# Fitting a helical minibinder to a positively charged site

This site on a PH domain-containing protein from Isobaculum melis posed a mixed chemical problem: arginines and lysines, which need water or polar partners, lay among exposed nonpolar groups. An 88-residue minibinder had to accommodate both. All structures and binding outcomes described here were predicted computationally, not measured.

Target sequence: MENEIKEVLKQNQLKEENQIYLFSIKRPSYGLRLMMSVFVPFFTKNYITCFGENGVVILSKSSMSGKLDGEYEFIPAEDIEHIFLERKGLYYLLSIHQEDDEVFHLEIPGRYGTKKWHNEGFKKLQDLYGI

Starting binder: DLFKAFKKLFKKVRKLLFKVVKEVKEEKKEEGKGEEKEEEIEEKVFDAMEKEFDKVQDEVEDDDIDLVIFFMGFFEDFVKFFIAAAAN

This is the structural model for those sequences.
């Protein structure tokens, strides 16, 4: 997976030398999750979030193949006012505060199996932005 | 294997939630402490659960990790719902 992340970033001219890569998700709201139960995975979007000096890249992960689909969003560093990482339960809530009071939210598990790129990256992110 | 790991996890979570229900009900009889104490109990529960899910993630194959992450979300929601219900 790490080589796949680097390849997608290179193809889009977004690769940096000291990037942090984290598995991330976006779930439906809490109220919807209580109603959806076992169907929550169908409506949960999976991402790889990449942190670097130039900003944050959010790579879409296909729910069918489990591979990156080549789609991405980029939040330039100049548009980012603050980044917070806050524990909300078993997931951590990432909040990217942008200009014009826009906030982008993602949820990040503290671990992603034994994937070193995630598990070590998470500790770095927690040191940088943890609250 | 995956089923054995989740069996161990479910047993430990059940014991933890049973203990939590007793603590919340006993504190409900002590007026004036509900909200701050609920947050402390919830935090202790998630600390314990995080450790158990870390063990599960060490035991399962890579292909099963996404399923483990899903169950983490499910149990997180369940714990929050259960503690709130027990407090009321």
């Amino acid at each position: 997976m790490e080589n796949e992340i680097k390849e997608v970033l290179k193809q889009n001219q977004l690769k940096e030398e000291n990037q942090i890569y984290l598995f991330s998700i976006k779930r439906p709201s809490y109220g919807l999750r209580l109603m959806m139960s076992v169907f929550v995975p169908f409506f949960t979007k999976n991402y790889i979030t990449c942190f670097g000096e130039n900003g944050v890249v959010i790579l879409s992960k296909s729910s069918m193949s489990g591979k990156l689909d080549g789609e991405y969003e980029f939040i330039p560093a100049e548009d980012i006012e603050h980044i917070f990482l806050e524990r909300k339960g078993l997931y951590y809530l990432l909040s990217i505060h942008q200009e014009d009071d826009e906030v982008f939210h993602l949820e990040i598990p503290g671990r992603y199996g034994t994937k070193k790129w995630h598990n070590e990256g998470f500790k770095k992110l927690q040191d940088l932005y943890g609250i | 294997d995956l089923f054995k790991a989740f069996k161990k996890l479910f047993k430990k979570v059940r014991k933890l939630l049973f203990k939590v229900v007793k603590e919340v009900k006993e504190e409900k009889k002590e007026e004036g402490k509900g909200e701050e104490k609920e947050e402390e109990i919830e935090e202790k529960v998630f600390d314990a659960m995080e450790k158990e899910f870390d063990k599960v993630q060490d035991e399962v194959e890579d292909d099963d990790i996404d399923l483990v992450i899903f169950f983490m979300g499910f149990f997180e929601d369940f714990v929050k719902f259960f503690i709130a219900a027990a407090a009321n």

Binder helix 2 ran past target R87, L90 and R111, while helix 3 reached target R27, Y91 and Y112. Each mutant was compared with the parent sequence, meaning the best design up to that point, and replaced it only if favored by the calculation.

Mutant 1. D54S, E76L and D77W together were strongly disfavored by the calculation. Binder D54 had touched target R111, E76 had formed a salt bridge with target R27, and D77 with both R27 and R33. No reliable pose emerged, so lost charge pairing was only a plausible cause.

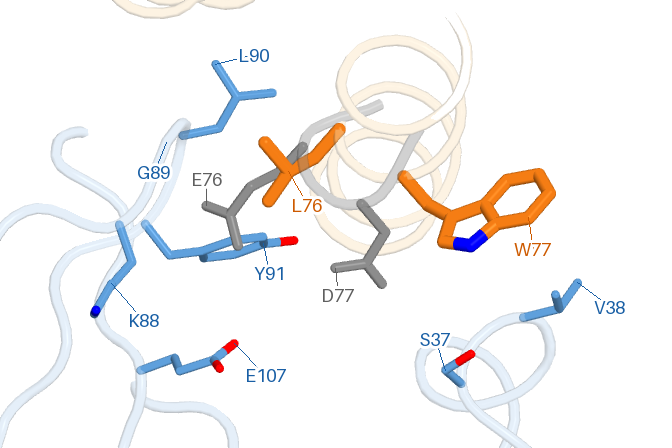
E76L and D77W near target G89, L90 and Y91, with old side chains gray, new ones orange and target residues blue. Only one of the repeated predictions is pictured each time, with dashes for its possible hydrogen bonds; the description keeps to bonds found in a majority of the models.

Mutant 2. With D47L, D58N and G73H, the binder was predicted to bind more weakly. L47 merely rested against target R87, and N58 hydrogen-bonded to target R111, each replacing a salt bridge. H73 added packing against target I25, R27 and Y91, apparently without compensating.

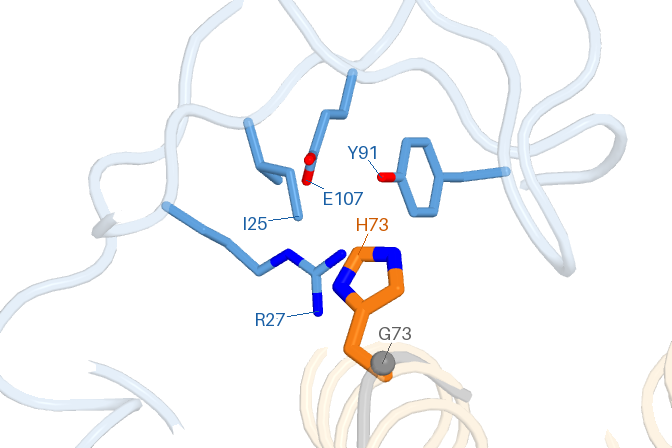
G73H beside target I25, R27 and Y91.

Mutant 3. F70H and E76L were favored by the calculation and entered the parent sequence. F70 had touched only target P41, whereas H70 also reached T44 and hydrogen-bonded to N46 and the P41 backbone. L76 gave up the bridge to target R27 and two backbone hydrogen bonds, but stayed against G89 and L90 and removed a negative charge near target E107. Either the new hydrogen bonds or reduced repulsion could have helped.

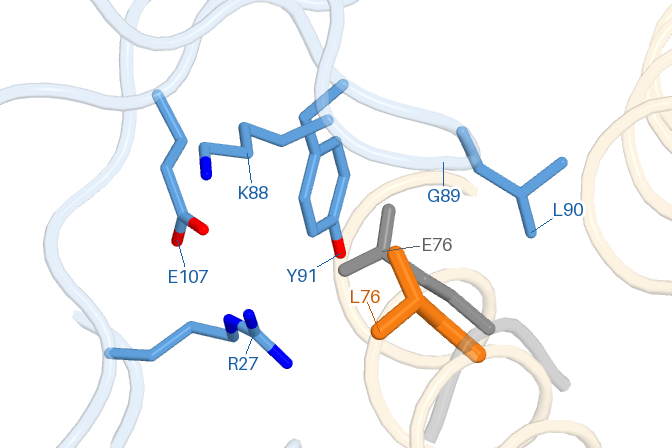
E76L among target R27, L90 and E107.

Mutant 4. Q57F, D66E and F75I were predicted to tighten binding, and all were carried forward. F57 traded a hydrogen bond to the target G113 backbone for packing against R111 and G113. I75 reached target L90, where F75 had made no lasting contact. E66 preserved the aspartate's contacts with target F23, K61 and Y112. Added nonpolar contact seemed a likely reason, though no substitution was isolated.

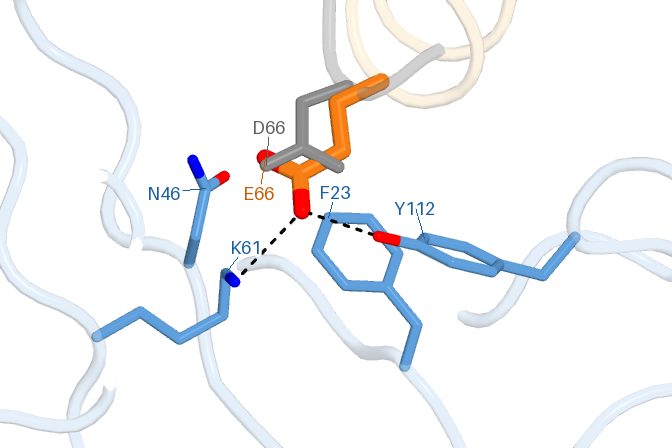
D66E with target F23, N46, K61 and Y112.

Mutant 5. F6L and I69V left predicted binding about the same and were not kept. Binder position 6 lay outside the interface. V69, one carbon smaller than isoleucine, still met target F23, P109 and Y112.

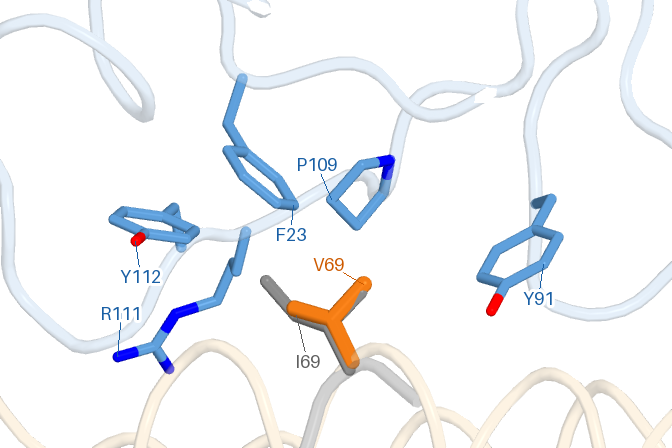
I69V facing target F23, P109 and Y112.

Mutant 6. I65A with K80N was disfavored by the calculation. Binder I65 had spanned target Y112, G113 and K115, but alanine reached only Y112. N80 lost the lysine's contact with target Y30, so either shortening might have been responsible.

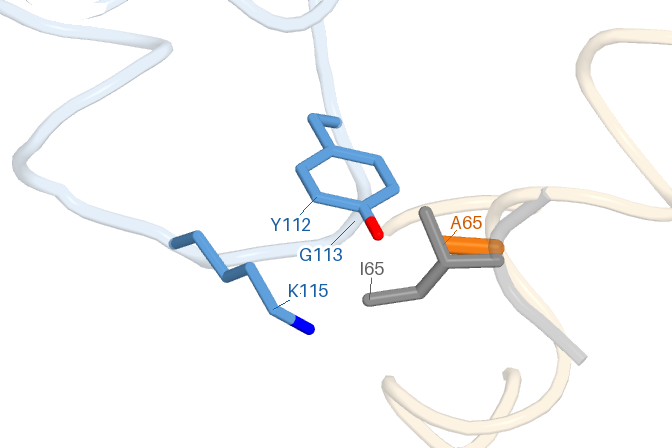
I65A beside target Y112, G113 and K115.

Mutant 7. The binder carrying F57T and I65V was predicted to bind much more weakly. T57 still touched target R111 and G113, while V65 lost target K115. Although most partners remained, the smaller side chains probably covered this loop less fully.

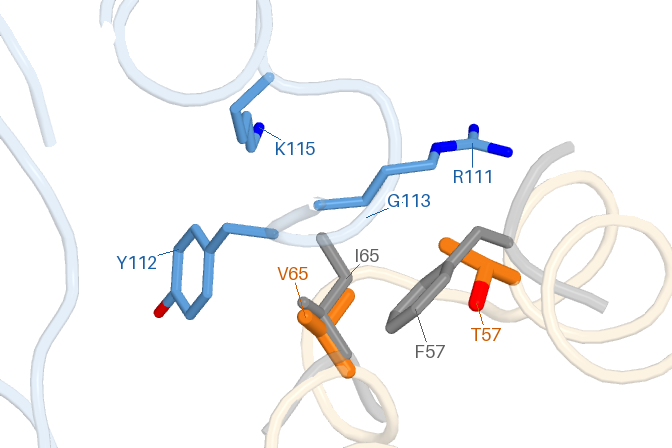
I65V and F57T along target R111, Y112, G113 and K115.

Mutant 8. D58N and E66K were heavily disfavored, and the calculation could not place the binder with confidence. D58 had paired with target R111, and E66 with target K61. Neutralizing one acid and reversing the other's charge plausibly suited this basic surface poorly.

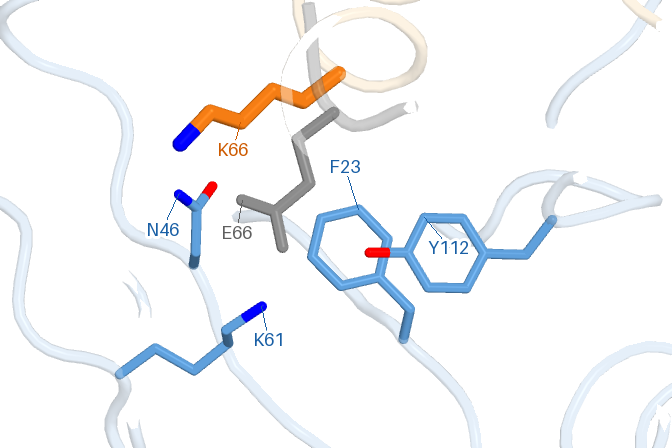
E66K near target F23, N46, K61 and Y112.

Mutant 9. D54E with L76A made little predicted difference, and the parent sequence stayed. E54 retained a salt bridge to target R111, while A76 held target L90 but lost Y91. A large side chain therefore seemed dispensable at binder position 76.

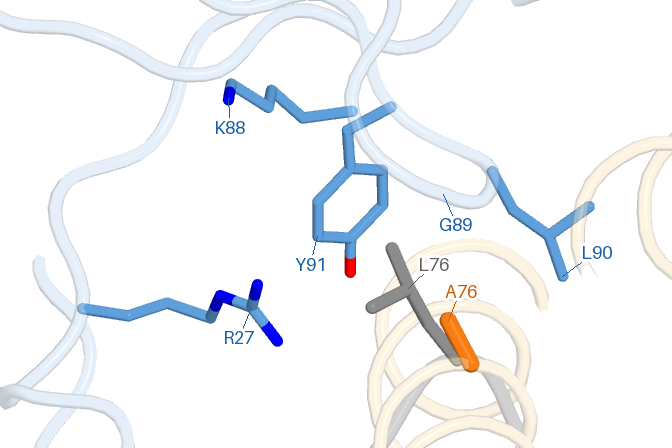
L76A next to target G89, L90 and Y91.

Mutant 10. E38I and E43Q gave a binder predicted to bind more tightly, which became the parent sequence. Neither glutamate in helix 2 had steadily contacted the target. I38 did not either, and Q43 only grazed target R87, so the contacts left the gain unexplained.

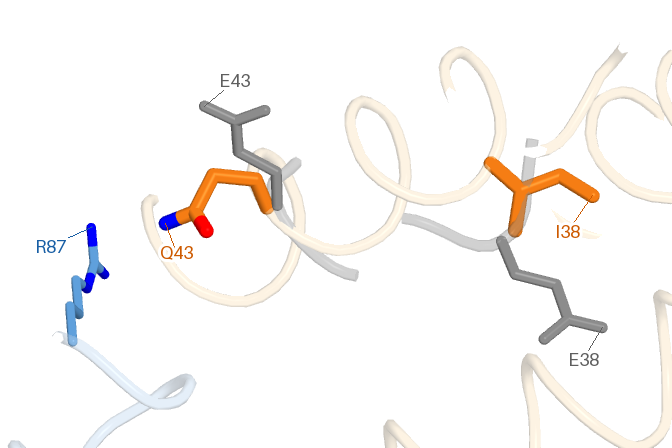
E43Q and E38I, shown with target R87.

Mutant 11. F18A and I69V were neither favored nor disfavored by the calculation, and were dropped. Binder position 18, in helix 1, had no steady target partner before or after. V69 kept the isoleucine's contacts and also lay against target Y91.

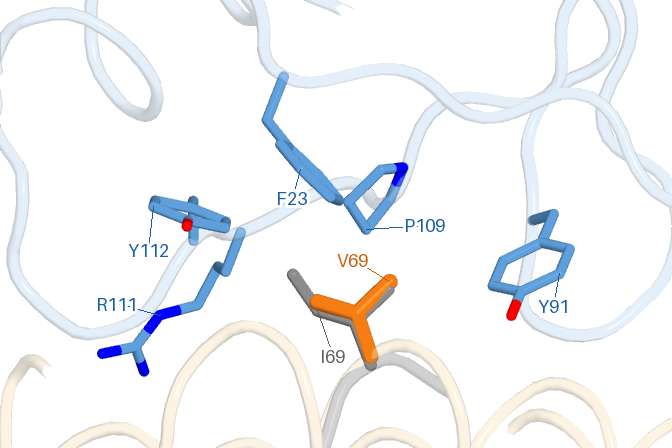
I69V amid target F23, Y91, P109 and Y112.

Mutant 12. After D54N and I69V, predicted binding was essentially unchanged, and the parent sequence stood. V69 sat as in the previous mutant. N54 lost both the salt bridge and the backbone hydrogen bond to target R111, suggesting that these mattered little while binder D58 still paired with that arginine.

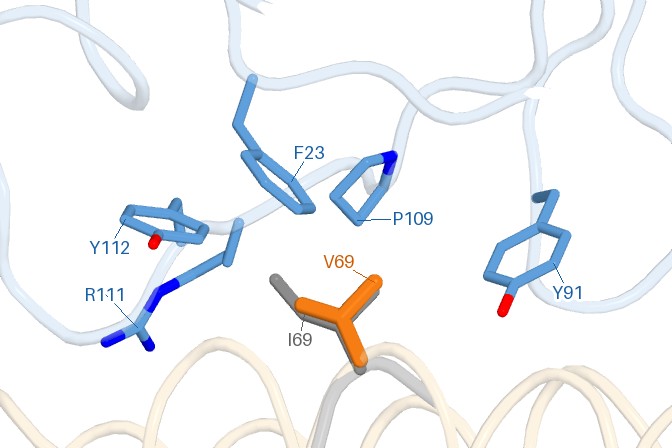
I69V with target Y91, P109, R111 and Y112.

Mutant 13. F46L and F57H weakened predicted binding greatly. L46 kept target G89 but lost L90. H57 still lay against target R111, but exchanged packing on G113 for a backbone hydrogen bond like that of the original glutamine. Reduced nonpolar coverage of either loop could have accounted for the decline.

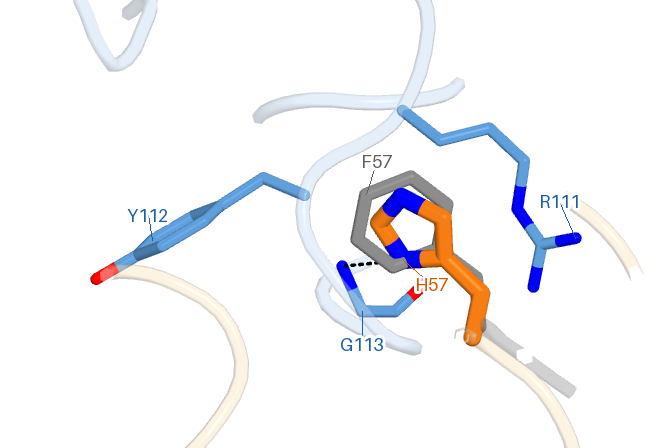
F57H against target R111, Y112 and G113.

Mutant 14. D58E and I69Y were strongly disfavored by the calculation, which found no dependable pose. Tyrosine may have been too bulky for the space I69 had occupied among target F23, P109 and Y112. Lengthening binder D58 could also have disturbed its pairing with target R111.

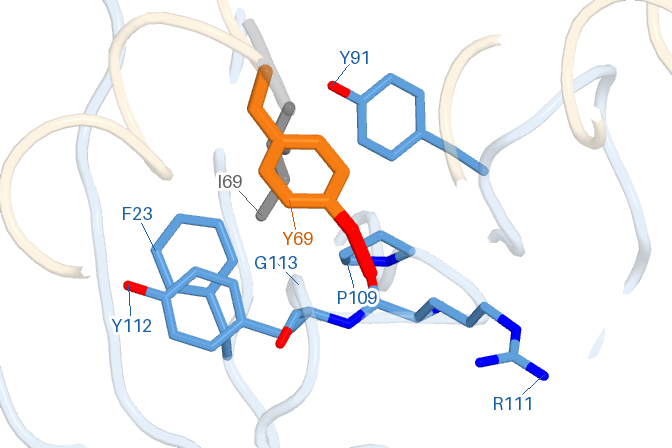
I69Y among target F23, Y91, P109 and Y112.

Mutant 15. D63S and I69V came out roughly level with the parent sequence in the calculation and were not adopted. Neither aspartate nor serine at binder position 63 engaged the target steadily, and V69 again preserved the isoleucine's partners.

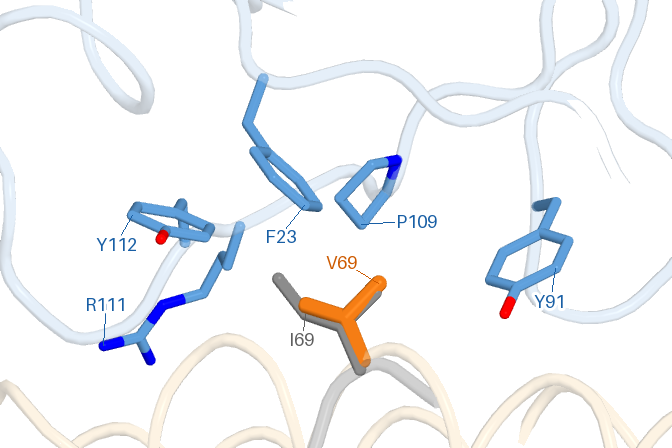
I69V near target F23, Y91 and P109.

Mutant 16. With D47G and D58G, the binder was expected to bind more weakly. The salt bridges to target R87 and R111 from these positions vanished, as in mutant 2. Their loss was a likely cause, although glycine may also have loosened helix 2.

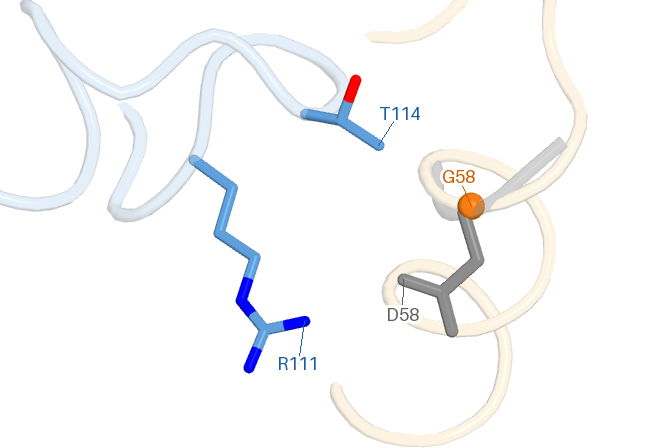
D58G beside target R111 and T114.

Mutant 17. I65L and I69G led to far weaker predicted binding. L65 lost target G113. G69 kept the backbone hydrogen bond to target Y91 but had no side chain to set against F23, P109 and Y112, probably leaving a gap.

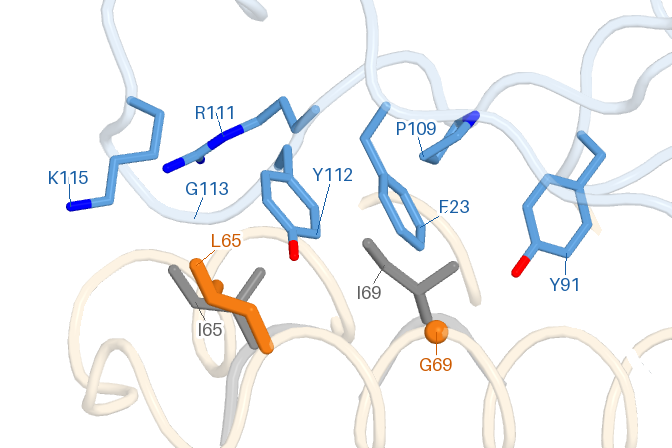
I69G and I65L with target F23, P109, Y112, G113 and K115.

The best design was mutant 10, which carried E38I, E43Q, Q57F, D66E, F70H, F75I and E76L and was predicted to bind much more tightly than the starting binder.

Final binder: DLFKAFKKLFKKVRKLLFKVVKEVKEEKKEEGKGEEKIEEIEQKVFDAMEKEFDKVFDEVEDDDIELVIHFMGFILDFVKFFIAAAAN

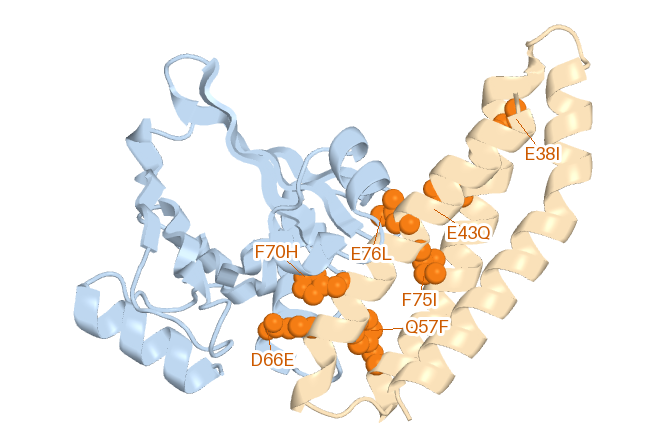
The whole final complex, with the target pale blue, the binder pale orange and side chains that differ from the start as orange spheres.

For this target, the predictions favored nonpolar coverage of two loops. Binder F46, F53, M72, I75 and L76 gathered around target L90, while binder F57, I65 and I69 covered the target stretch from P109 to K115. The favored side chains were phenylalanine at 57, isoleucine at 65, and isoleucine or valine at 69. Position 76 tolerated alanine.

Around that packing, the predictions favored acids facing target bases: binder D47 and E50 at R87, D58 at R111, D62 at K115, E66 at K61, and D77 at R27 and R33. Binder H70 supplied a hydrogen bond to target N46. Not every acid was needed, since binder position 54 accepted asparagine and position 76, near target E107, did well without a charge.

The changes to avoid, by these predictions, were shrinking binder F46, F57 or I65, placing glycine or tyrosine at 69, and stripping the negative charge from 47, 58, 66 or 77. Each came with other substitutions, so its individual cost remained an inference.